Researcher: The target is the EfeO-type cupredoxin-like domain-containing protein from a Chloroflexota bacterium.

Target sequence: MARRWTIRIAACLALFTLTACADGAQPERTPRPNEVQIFEPAGQPDRWTYTPNTLSVAAGTTVTFVNHGKEFHTVTSDDPGRLFDISLDTNKTATFTFAKVGMFAYHCGVHAQMTGVIRVCDGACG

Starting minibinder sequence: NQSLSSHFSGSGSFLMKQAEAMIENGASKEEIKEFLKRKFEAAKDKVRKRLEELRAEGDEDDKESIERLEKALEMLEKNQKEALELIEELQ

Predicted complex (target, then binder):
């Protein structure tokens, strides 16, 4: 009495299709108006930066800086007068009100490759 | 002549751009090293201050943040040493 052994090959279509699932592949986090965020791709410190890299606002606008990343950063003015120098640890926010028209470059004091600019316009940035 | 950006990682860095501008304006090696030291010390002071705050709180939930800050401080010390050595080696 030998039971014949039948191998059933389940053709699992390997699908690949896994695609994208879509339930909401979340897009990259989009900055809100007058907001700058830390961009911190894992394992790529040379790509760490502020986003948007240039933010244009009207004079008198309060800009919000947000760190949703894991690393300690700063928002440090390039201006010799040290217009601002704000610690921005993980999960913190900081604000600064830009009262004067001009271009205000800044960087991270810890990660000096991280640079950004606030462009302050007289009225609407056209 | 080689630009300073060919000796530093990250050619877009604030430090690299400022050091290159100082060279173009005739700054001495000592002036450039003093600028770099001031910037690294200021960054290290902010990291140390945050570390002291977390350590004083004693919250176990901050252990991972403390480790990241300690690594950031080590990175700054290493980068400062390397930057100063590069400036010293300039012709």
């Amino acid at each position: 009495m030998a039971r014949r052994w039948t191998i059933r090959i389940a053709a699992c279509l390997a699908l690949f299709t896994l695609t994208a699932c879509a339930d909401g592949a979340q897009p990259e986090r989009t900055p809100r108006p007058n907001e700058v965020q830390i961009f911190e791709p894992a394992g790529q410190p040379d790509r760490w930066t502020y986003t948007p890299n240039t933010l244009s606002v009207a004079a008198g606008t309060t800009v919000t800086f947000v760190n949703h990343g894991k690393e300690f950063h700063t928002v440090t003015s390039d201006d010799p007068g040290r217009l601002f120098d704000i610690s921005l640890d993980t999960n913190k926010t900081a604000t600064f009100t830009f009262a004067k028209v001009g271009m205000f470059a800044y960087h991270c004091g810890v990660h000096a490759q991280m640079t950004g600019v606030i462009r302050v316009c007289d009225g609407a940035c056209g | 002549n080689q630009s300073l950006s060919s000796h530093f990682s990250g050619s877009g860095s604030f430090l690299m751009k400022q050091a290159e501008a100082m060279i173009e304006n005739g700054a001495s090696k000592e002036e450039i090293k003093e600028f770099l030291k001031r910037k690294f010390e200021a960054a290290k002071d902010k990291v140390r201050k945050r570390l002291e705050e977390l350590r004083a709180e004693g919250d176990e939930d901050d252990k991972e943040s403390i480790e990241r800050l300690e690594k950031a401080l080590e990175m700054l010390e290493k980068n400062q040493k390397e930057a100063l050595e590069l400036i010293e080696e300039l012709q």

Modeller: All structures and outcomes here are computed predictions, untested by experiment.

Researcher: How does predicted affinity change with Phe14His and Lys46Tyr in the binder?

Modeller: It falls sharply. In the starting design, Phe14 in helix 1 rests against the target's Asp78 and His107, while Lys46 in helix 2 lies on its Phe72 and forms a salt bridge with Asp85. The variant has no reliable pose, so I can't tell which swap does the damage.

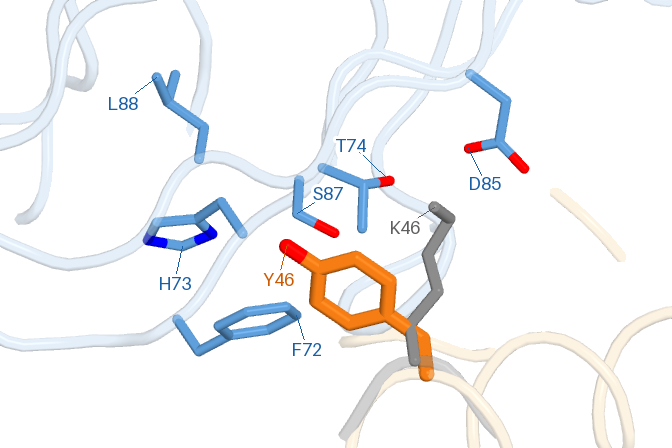
Lys46Tyr overlaid on the earlier pose near Phe72 and Asp85, with the old side chain gray, the new one orange and target residues blue. In every panel, a dashed line is a polar contact in that particular model; the text goes by what most predictions agree on, which may be fewer bonds.

Researcher: Do Lys39Arg and Arg50Glu, both in helix 2, improve the fit to the starting design's target?

Modeller: No, predicted binding worsens greatly, and the placement becomes uncertain. The first swap keeps a positive charge near the target's Arg82. The second reverses the charge of a residue that lies on the target's Phe72 and pairs with Asp89, so repulsion may contribute.

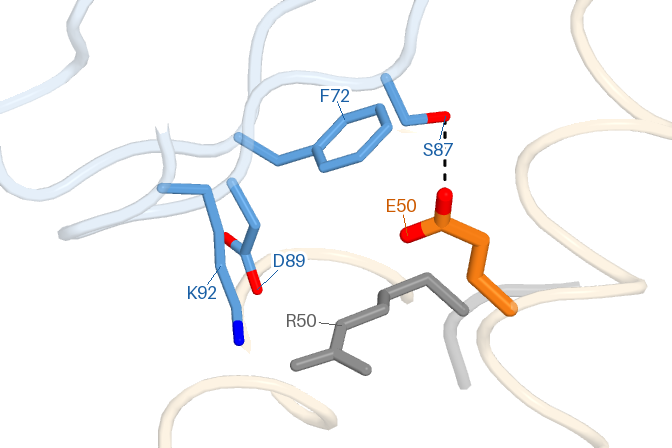
Arg50Glu with the target's Phe72, Asp89 and Lys92.

Researcher: Will Ser13Ala, in helix 1, let the binder engage more strongly?

Modeller: No, less strongly than the starting design, by prediction. Ser13 sits against the target's Ala112, whereas alanine only grazes Asp46 in a shifted pose. The binder's Gly10 and Ser11 gain hydrogen bonds, but its Phe14 loses the packing on Asp78 and His107 and a backbone bond to Ala112, apparently a poor trade.

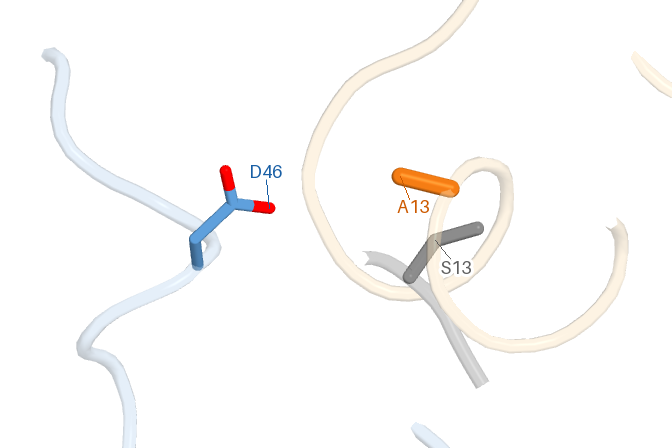
Ser13Ala near the target's Asp46, with the old binder overlaid on the new pose.

Researcher: Does Ser9Gln with Lys46Val improve binding, or is it a liability?

Modeller: It improves predicted binding, making this the best design so far, and both swaps carry forward. Loop residue 9, previously without a stable contact, now leans on the target's Pro45. Val46 gives up the Asp85 salt bridge and settles on the target's Gly109 and Val110, a nonpolar patch that plausibly suits it.

The pose moves too. The binder's Gly10 hydrogen-bonds to Asp46, Ser11 meets His111 and bonds to Gln113, and Phe14 now lies on Ala112 and Gln113. Ser13Ala brings the same Gly10 and Ser11 contacts, so those alone can't explain the gain.

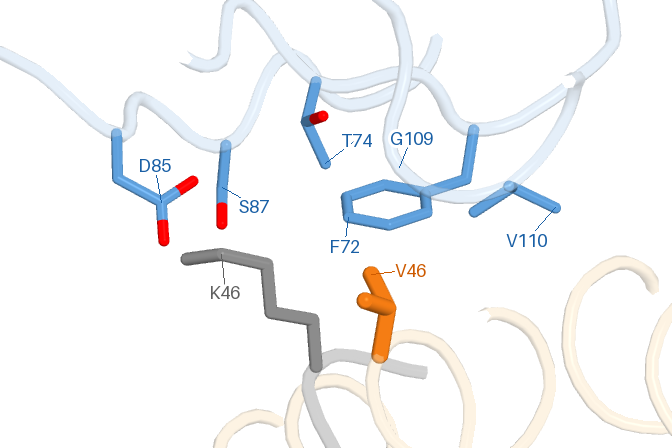
Lys46Val with the target's Phe72, Asp85, Gly109 and Val110.

Researcher: Describe the change in affinity from Val46Asn and Arg50Asn.

Modeller: Predicted affinity drops steeply, with no trustworthy pose. One asparagine replaces the nonpolar group facing the target's Val110, and the other removes the charge that pairs with its Asp89. Either could be responsible.

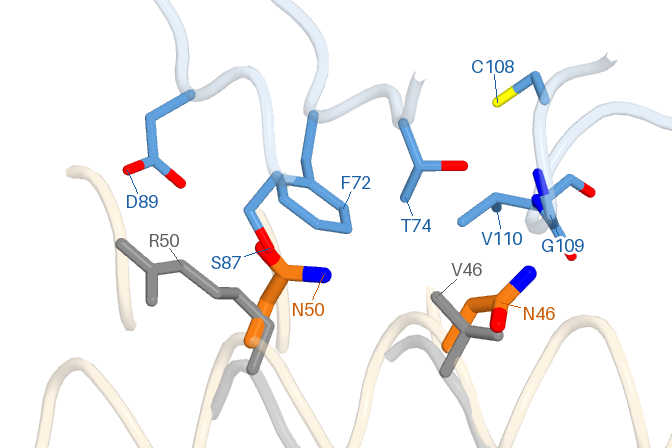
Val46Asn and Arg50Asn overlaid on the earlier pose near the target's Phe72, Asp89 and Val110.

Researcher: Do Val46Thr and Leu54Ile improve complementarity?

Modeller: No, modelled binding worsens. Threonine covers the target's Gly109 and Val110 as valine does, and residue 54, further along helix 2, makes no lasting contact either way. The contacts don't explain the loss, though a hydroxyl may suit that patch less than a methyl, or isoleucine may strain the helix.

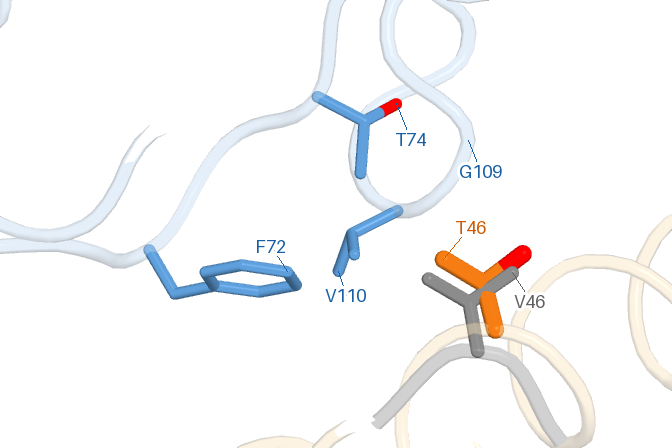
Val46Thr with the target's Gly109 and Val110.

Researcher: Will Phe14Leu and Arg50Val give stronger engagement?

Modeller: No, the prediction is much weaker and the binder's position unresolved. The swaps remove both the ring lying on the target's Ala112 and Gln113 and the salt bridge to its Asp89. Their separate costs are unknown.

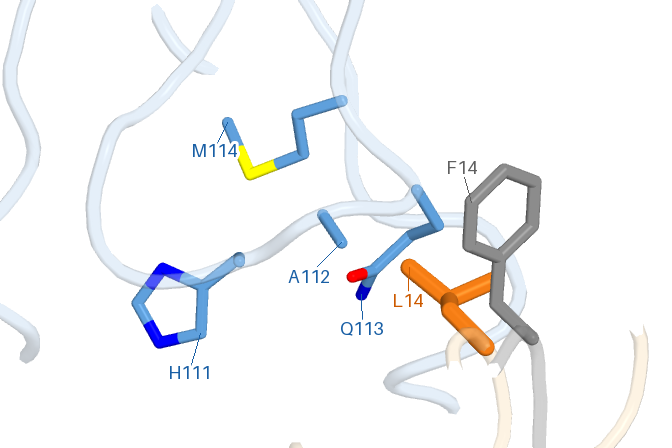
Phe14Leu overlaid on the earlier pose near the target's Ala112 and Gln113.

Researcher: Are Ser11Trp and Leu15Val, in helix 1, a help or a liability?

Modeller: A serious liability, as modelled. Tryptophan still meets the target's His111, but bonds to the Val110 backbone instead of Gln113. Valine lacks leucine's contact with Ala112. The binder's Phe14 also moves from Ala112 to Pro45 and Asp46, while Gln9 and Gly10 lose their holds, suggesting that this redistribution of bulk unseats the segment.

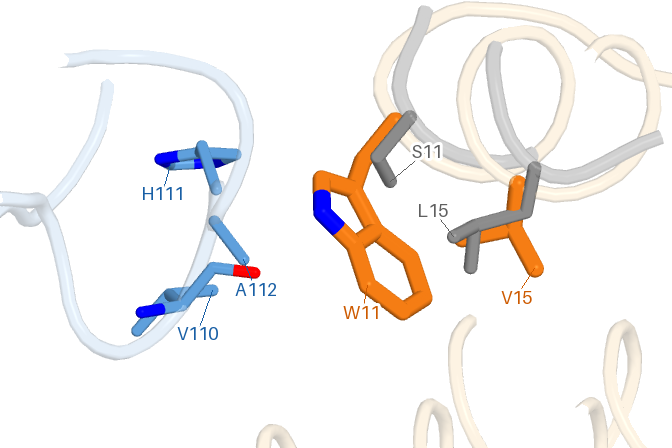
Ser11Trp and Leu15Val near the target's Val110, His111 and Ala112, with the old binder overlaid on the new pose.

Researcher: What does Leu15Ile alone do to affinity?

Modeller: Predicted affinity falls. Leucine touches the target's Ala112, and isoleucine doesn't do so consistently. The two are equal in size, but isoleucine, like valine, branches next to the backbone, so shape probably matters here.

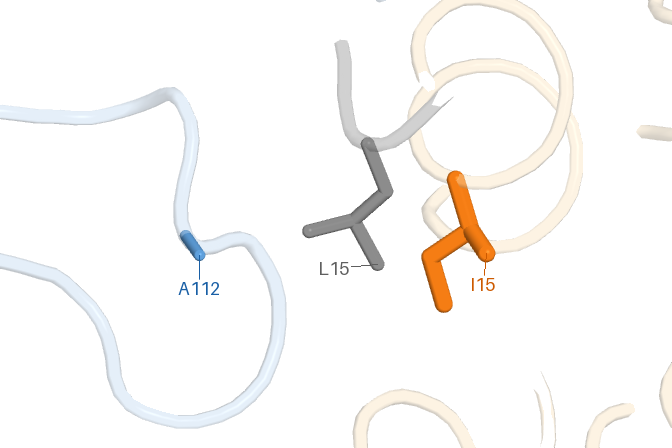
Leu15Ile with the target's Ala112.

Researcher: Do Ala72Thr and Met75Gln, in helix 3, improve the fit?

Modeller: Yes, predicted binding improves, and both are kept in the best design so far. Neither old residue has a persistent contact in the current pose. Thr72 just brushes the target's Glu71 and Val110, Gln75 makes no regular contact, and the binder's Arg68 loses a hydrogen bond to the Lys70 backbone. That leaves the gain largely unexplained.

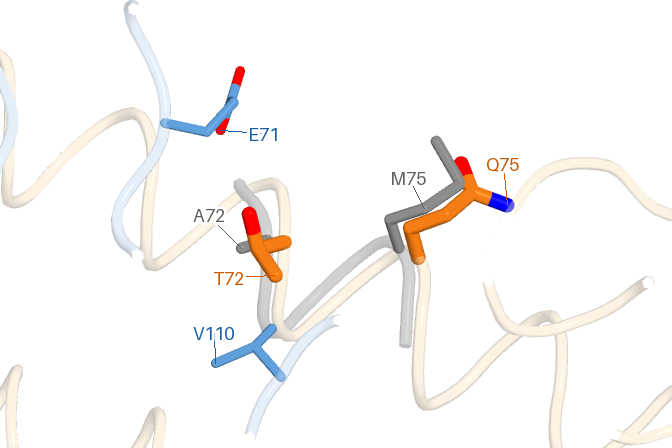
Ala72Thr and Met75Gln with the target's Glu71 and Val110.

Researcher: Will Ser13Asn with Arg50Asn make the binder hold more tightly?

Modeller: No, it is expected to hold far less tightly. Residue 13 skims the target's Asp46 either way. Asn50 stays on Phe72 but trades the Asp89 salt bridge for a hydrogen bond to Ser87. The binder's Ser65 picks up Asp89, while its Arg68 leaves Lys70 and Glu71. Neutral hydrogen bonds seem a poor substitute for the charge pairs.

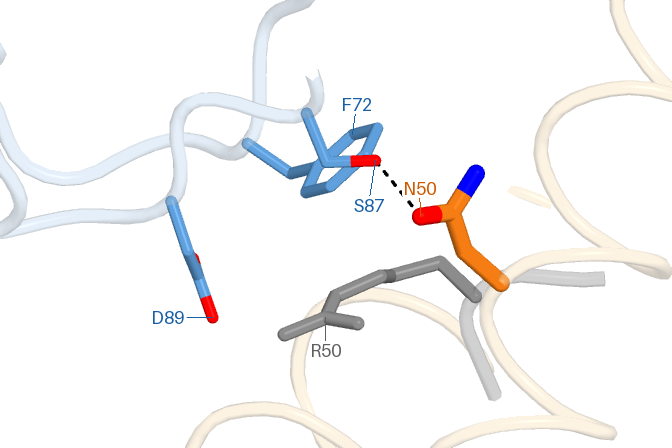
Arg50Asn with the target's Phe72, Ser87 and Asp89.

Researcher: Does Arg50Met by itself help or hurt?

Modeller: It hurts predicted binding badly. Methionine is long and flexible and still lies on the target's Phe72, but has no charge to offer Asp89. With nothing else swapped, this is strong evidence that the salt bridge matters.

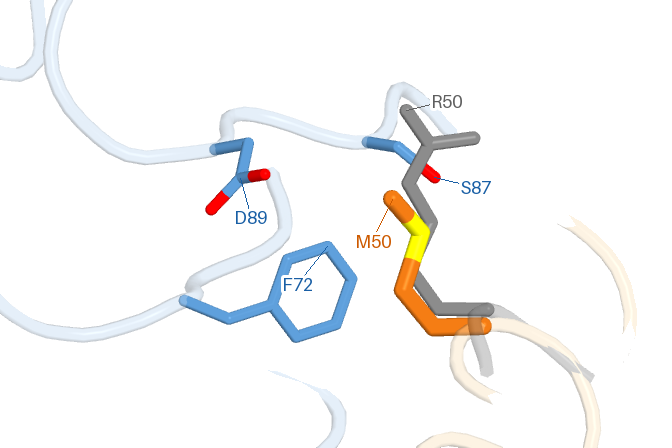
Arg50Met with the target's Phe72, Ser87 and Asp89.

Researcher: How does affinity respond to Gln9Pro and Ala43Pro?

Modeller: Computed affinity declines. Gln9's packing on the target's Pro45 dwindles to light contact with Pro45 and Asp46. Residue 43 still meets the target's Val110, but proline lacks the backbone NH that helix 2 would normally use, so distortion could also contribute.

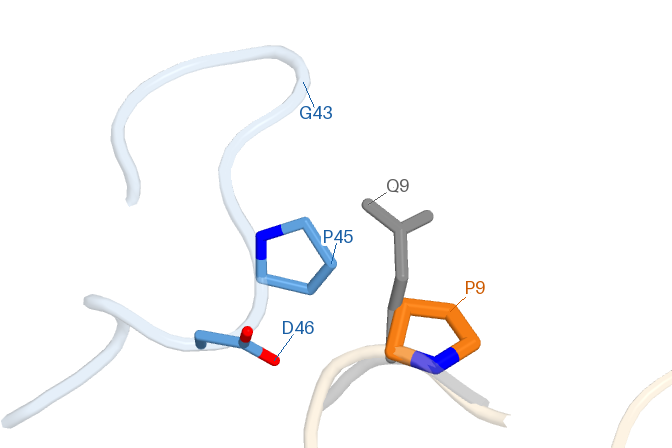
Gln9Pro with the target's Gly43, Pro45 and Asp46.

Researcher: Do Gly10Phe in the loop and Arg68Tyr in helix 3 improve complementarity?

Modeller: No, predicted binding is far worse. Phe10 rests on the target's Pro45 but loses glycine's backbone bond to Asp46. Tyr68 stays against Lys70 without arginine's salt bridge to Glu71. The pose shifts, and Ser11 loses its bond to Gln113. New contacts, including the binder's Ser13 with Asp46 and Glu64 with Thr90, evidently don't compensate.

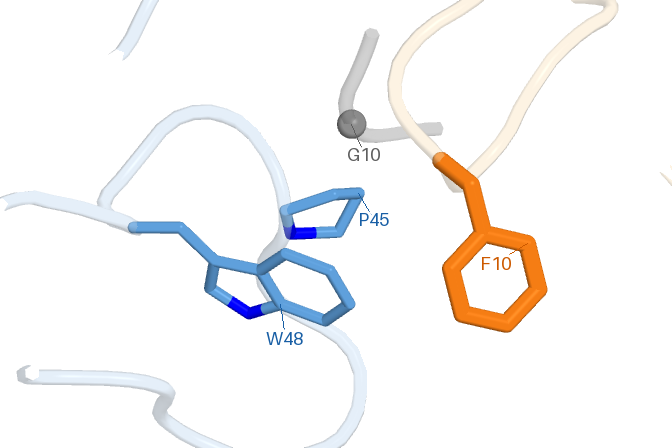
Gly10Phe near the target's Pro45 and Trp48, with the old binder overlaid on the new pose.

Researcher: Will Ser11Gly and Phe14Ser strengthen the interaction?

Modeller: No, they are predicted to weaken it greatly. Gly11 gives up the target's His111 and the bond to Gln113, and Ser14 touches Gln113 but no longer Ala112. The binder shifts, and Gly10's bond to Asp46 goes as well. Shrinking both residues probably leaves too little surface here, and glycine may loosen helix 1.

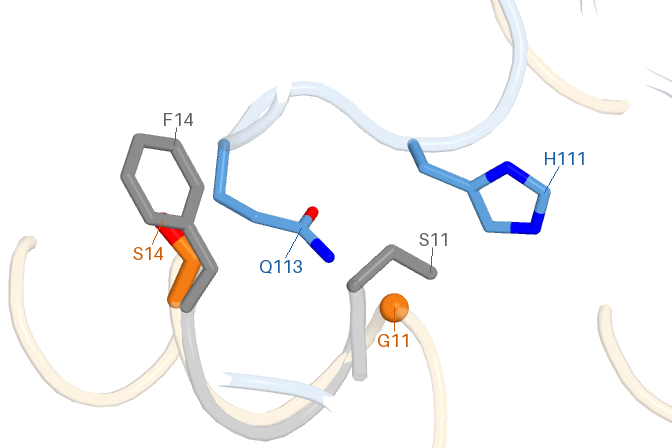
Ser11Gly and Phe14Ser near the target's His111 and Gln113, with the old binder overlaid on the new pose.

Researcher: Is Leu76His, in helix 3, an asset or a liability?

Modeller: An asset for predicted binding, and it carries forward in the best design so far. Leucine has no dependable contact in this pose, while histidine hydrogen-bonds to the backbone of the target's Val110. The binder's Ser11 also gains a bond to the Ala112 backbone. A polar ring can satisfy exposed backbone as leucine cannot, which likely helps secure this target loop.

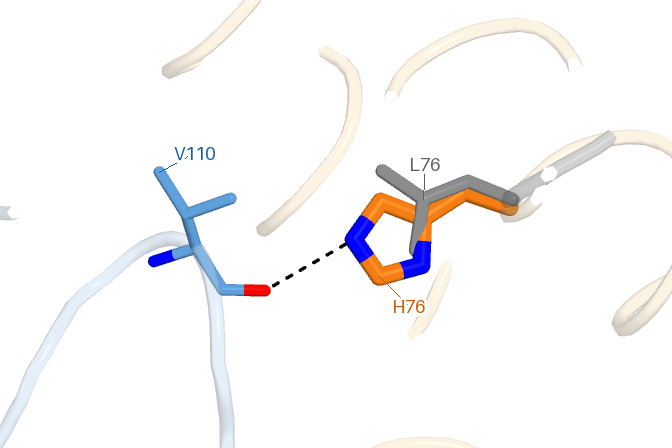
Leu76His near the target's Val110, with the old binder overlaid on the new pose.

Researcher: Describe the effect of Gly10Lys and Arg50Phe on affinity.

Modeller: Predicted affinity falls a long way. Lys10 exchanges the backbone bond to the target's Asp46 for a salt bridge with Glu71. Phe50 covers Phe72, Ser87 and Asp89 but cannot pair charges. In the altered pose, the binder's Ser13, Phe14 and Lys17 engage Asp46, yet Ser11 loses His111, Ala112 and Gln113. The new contacts seem worth less than those they replace.

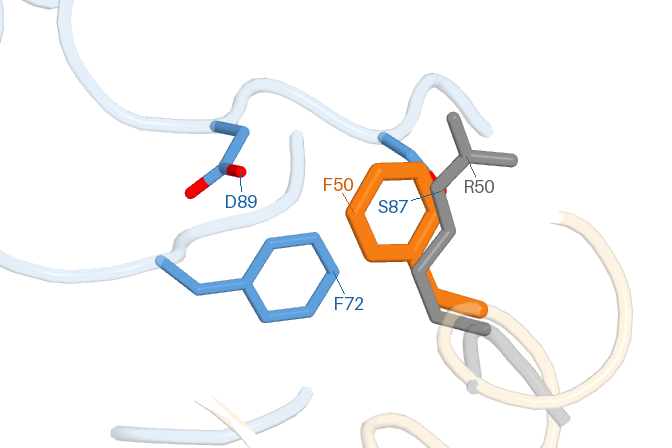
Arg50Phe near the target's Phe72, Ser87 and Asp89, with the old binder overlaid on the new pose.

Researcher: Do Leu15Gln and Arg68Leu make a better interface?

Modeller: No, modelled binding worsens. Gln15 scarcely reaches the target's Ala112. Leu68 removes a positive charge near the target's Lys70, but also loses the Glu71 salt bridge and most of the packing on both residues. Either swap could account for the decline.

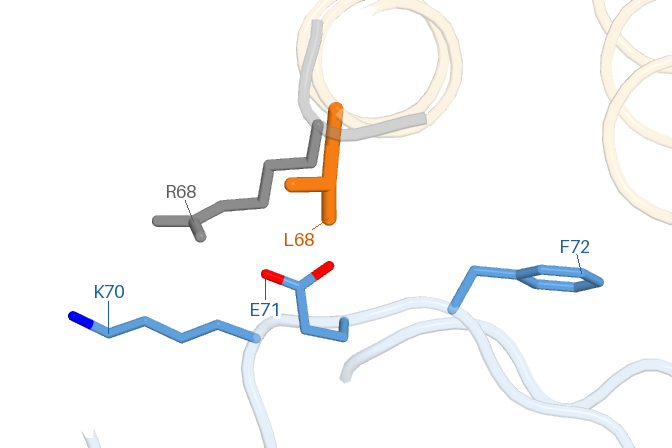
Arg68Leu with the target's Lys70, Glu71 and Phe72.

Researcher: Which design is best overall?

Modeller: The one combining Ser9Gln, Lys46Val, Ala72Thr, Met75Gln and Leu76His. It is predicted to bind far better than the starting design, with a confidently modelled interface.

Its sequence is: NQSLSSHFQGSGSFLMKQAEAMIENGASKEEIKEFLKRKFEAAKDVVRKRLEELRAEGDEDDKESIERLEKTLEQHEKNQKEALELIEELQ

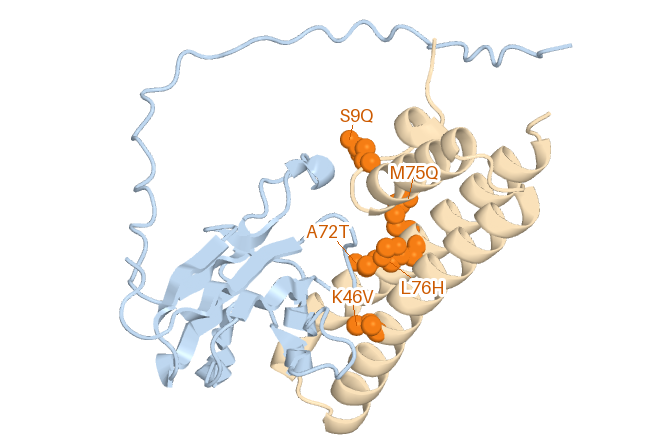
The final complex, with the target pale blue, the binder pale orange and side chains that differ from the start as orange spheres.

Researcher: What does this target want from a binder?

Modeller: The predictions most clearly favor arginine at binder position 50, lying on the target's Phe72 and pairing with Asp89. The binder's Leu69 shares that ring, and Arg68 adds a salt bridge to Glu71.

Along the target's loop from Gly109 to Gln113, they favor compact nonpolar residues against Val110, namely the binder's Ala43, Val46 and Val47. They also favor leucine at 15 on Ala112, and backbone hydrogen bonds from His76 and Ser11. Phe14 adds a ring over Ala112 and Gln113, while Gln9 and Gly10 hold the target's Pro45 and Asp46. Only positions 13, 15, 50 and 76 are swapped singly, so the other preferences are less certain.

The predictions argue against removing the positive charge at 50, branching near the backbone at 15, or replacing Ser13 with alanine in the starting design. More tentatively, they disfavor bulk at 10 or 11, losing the ring at 14, polar residues in place of Val46, uncharged residues at 68, and proline at 9 or 43.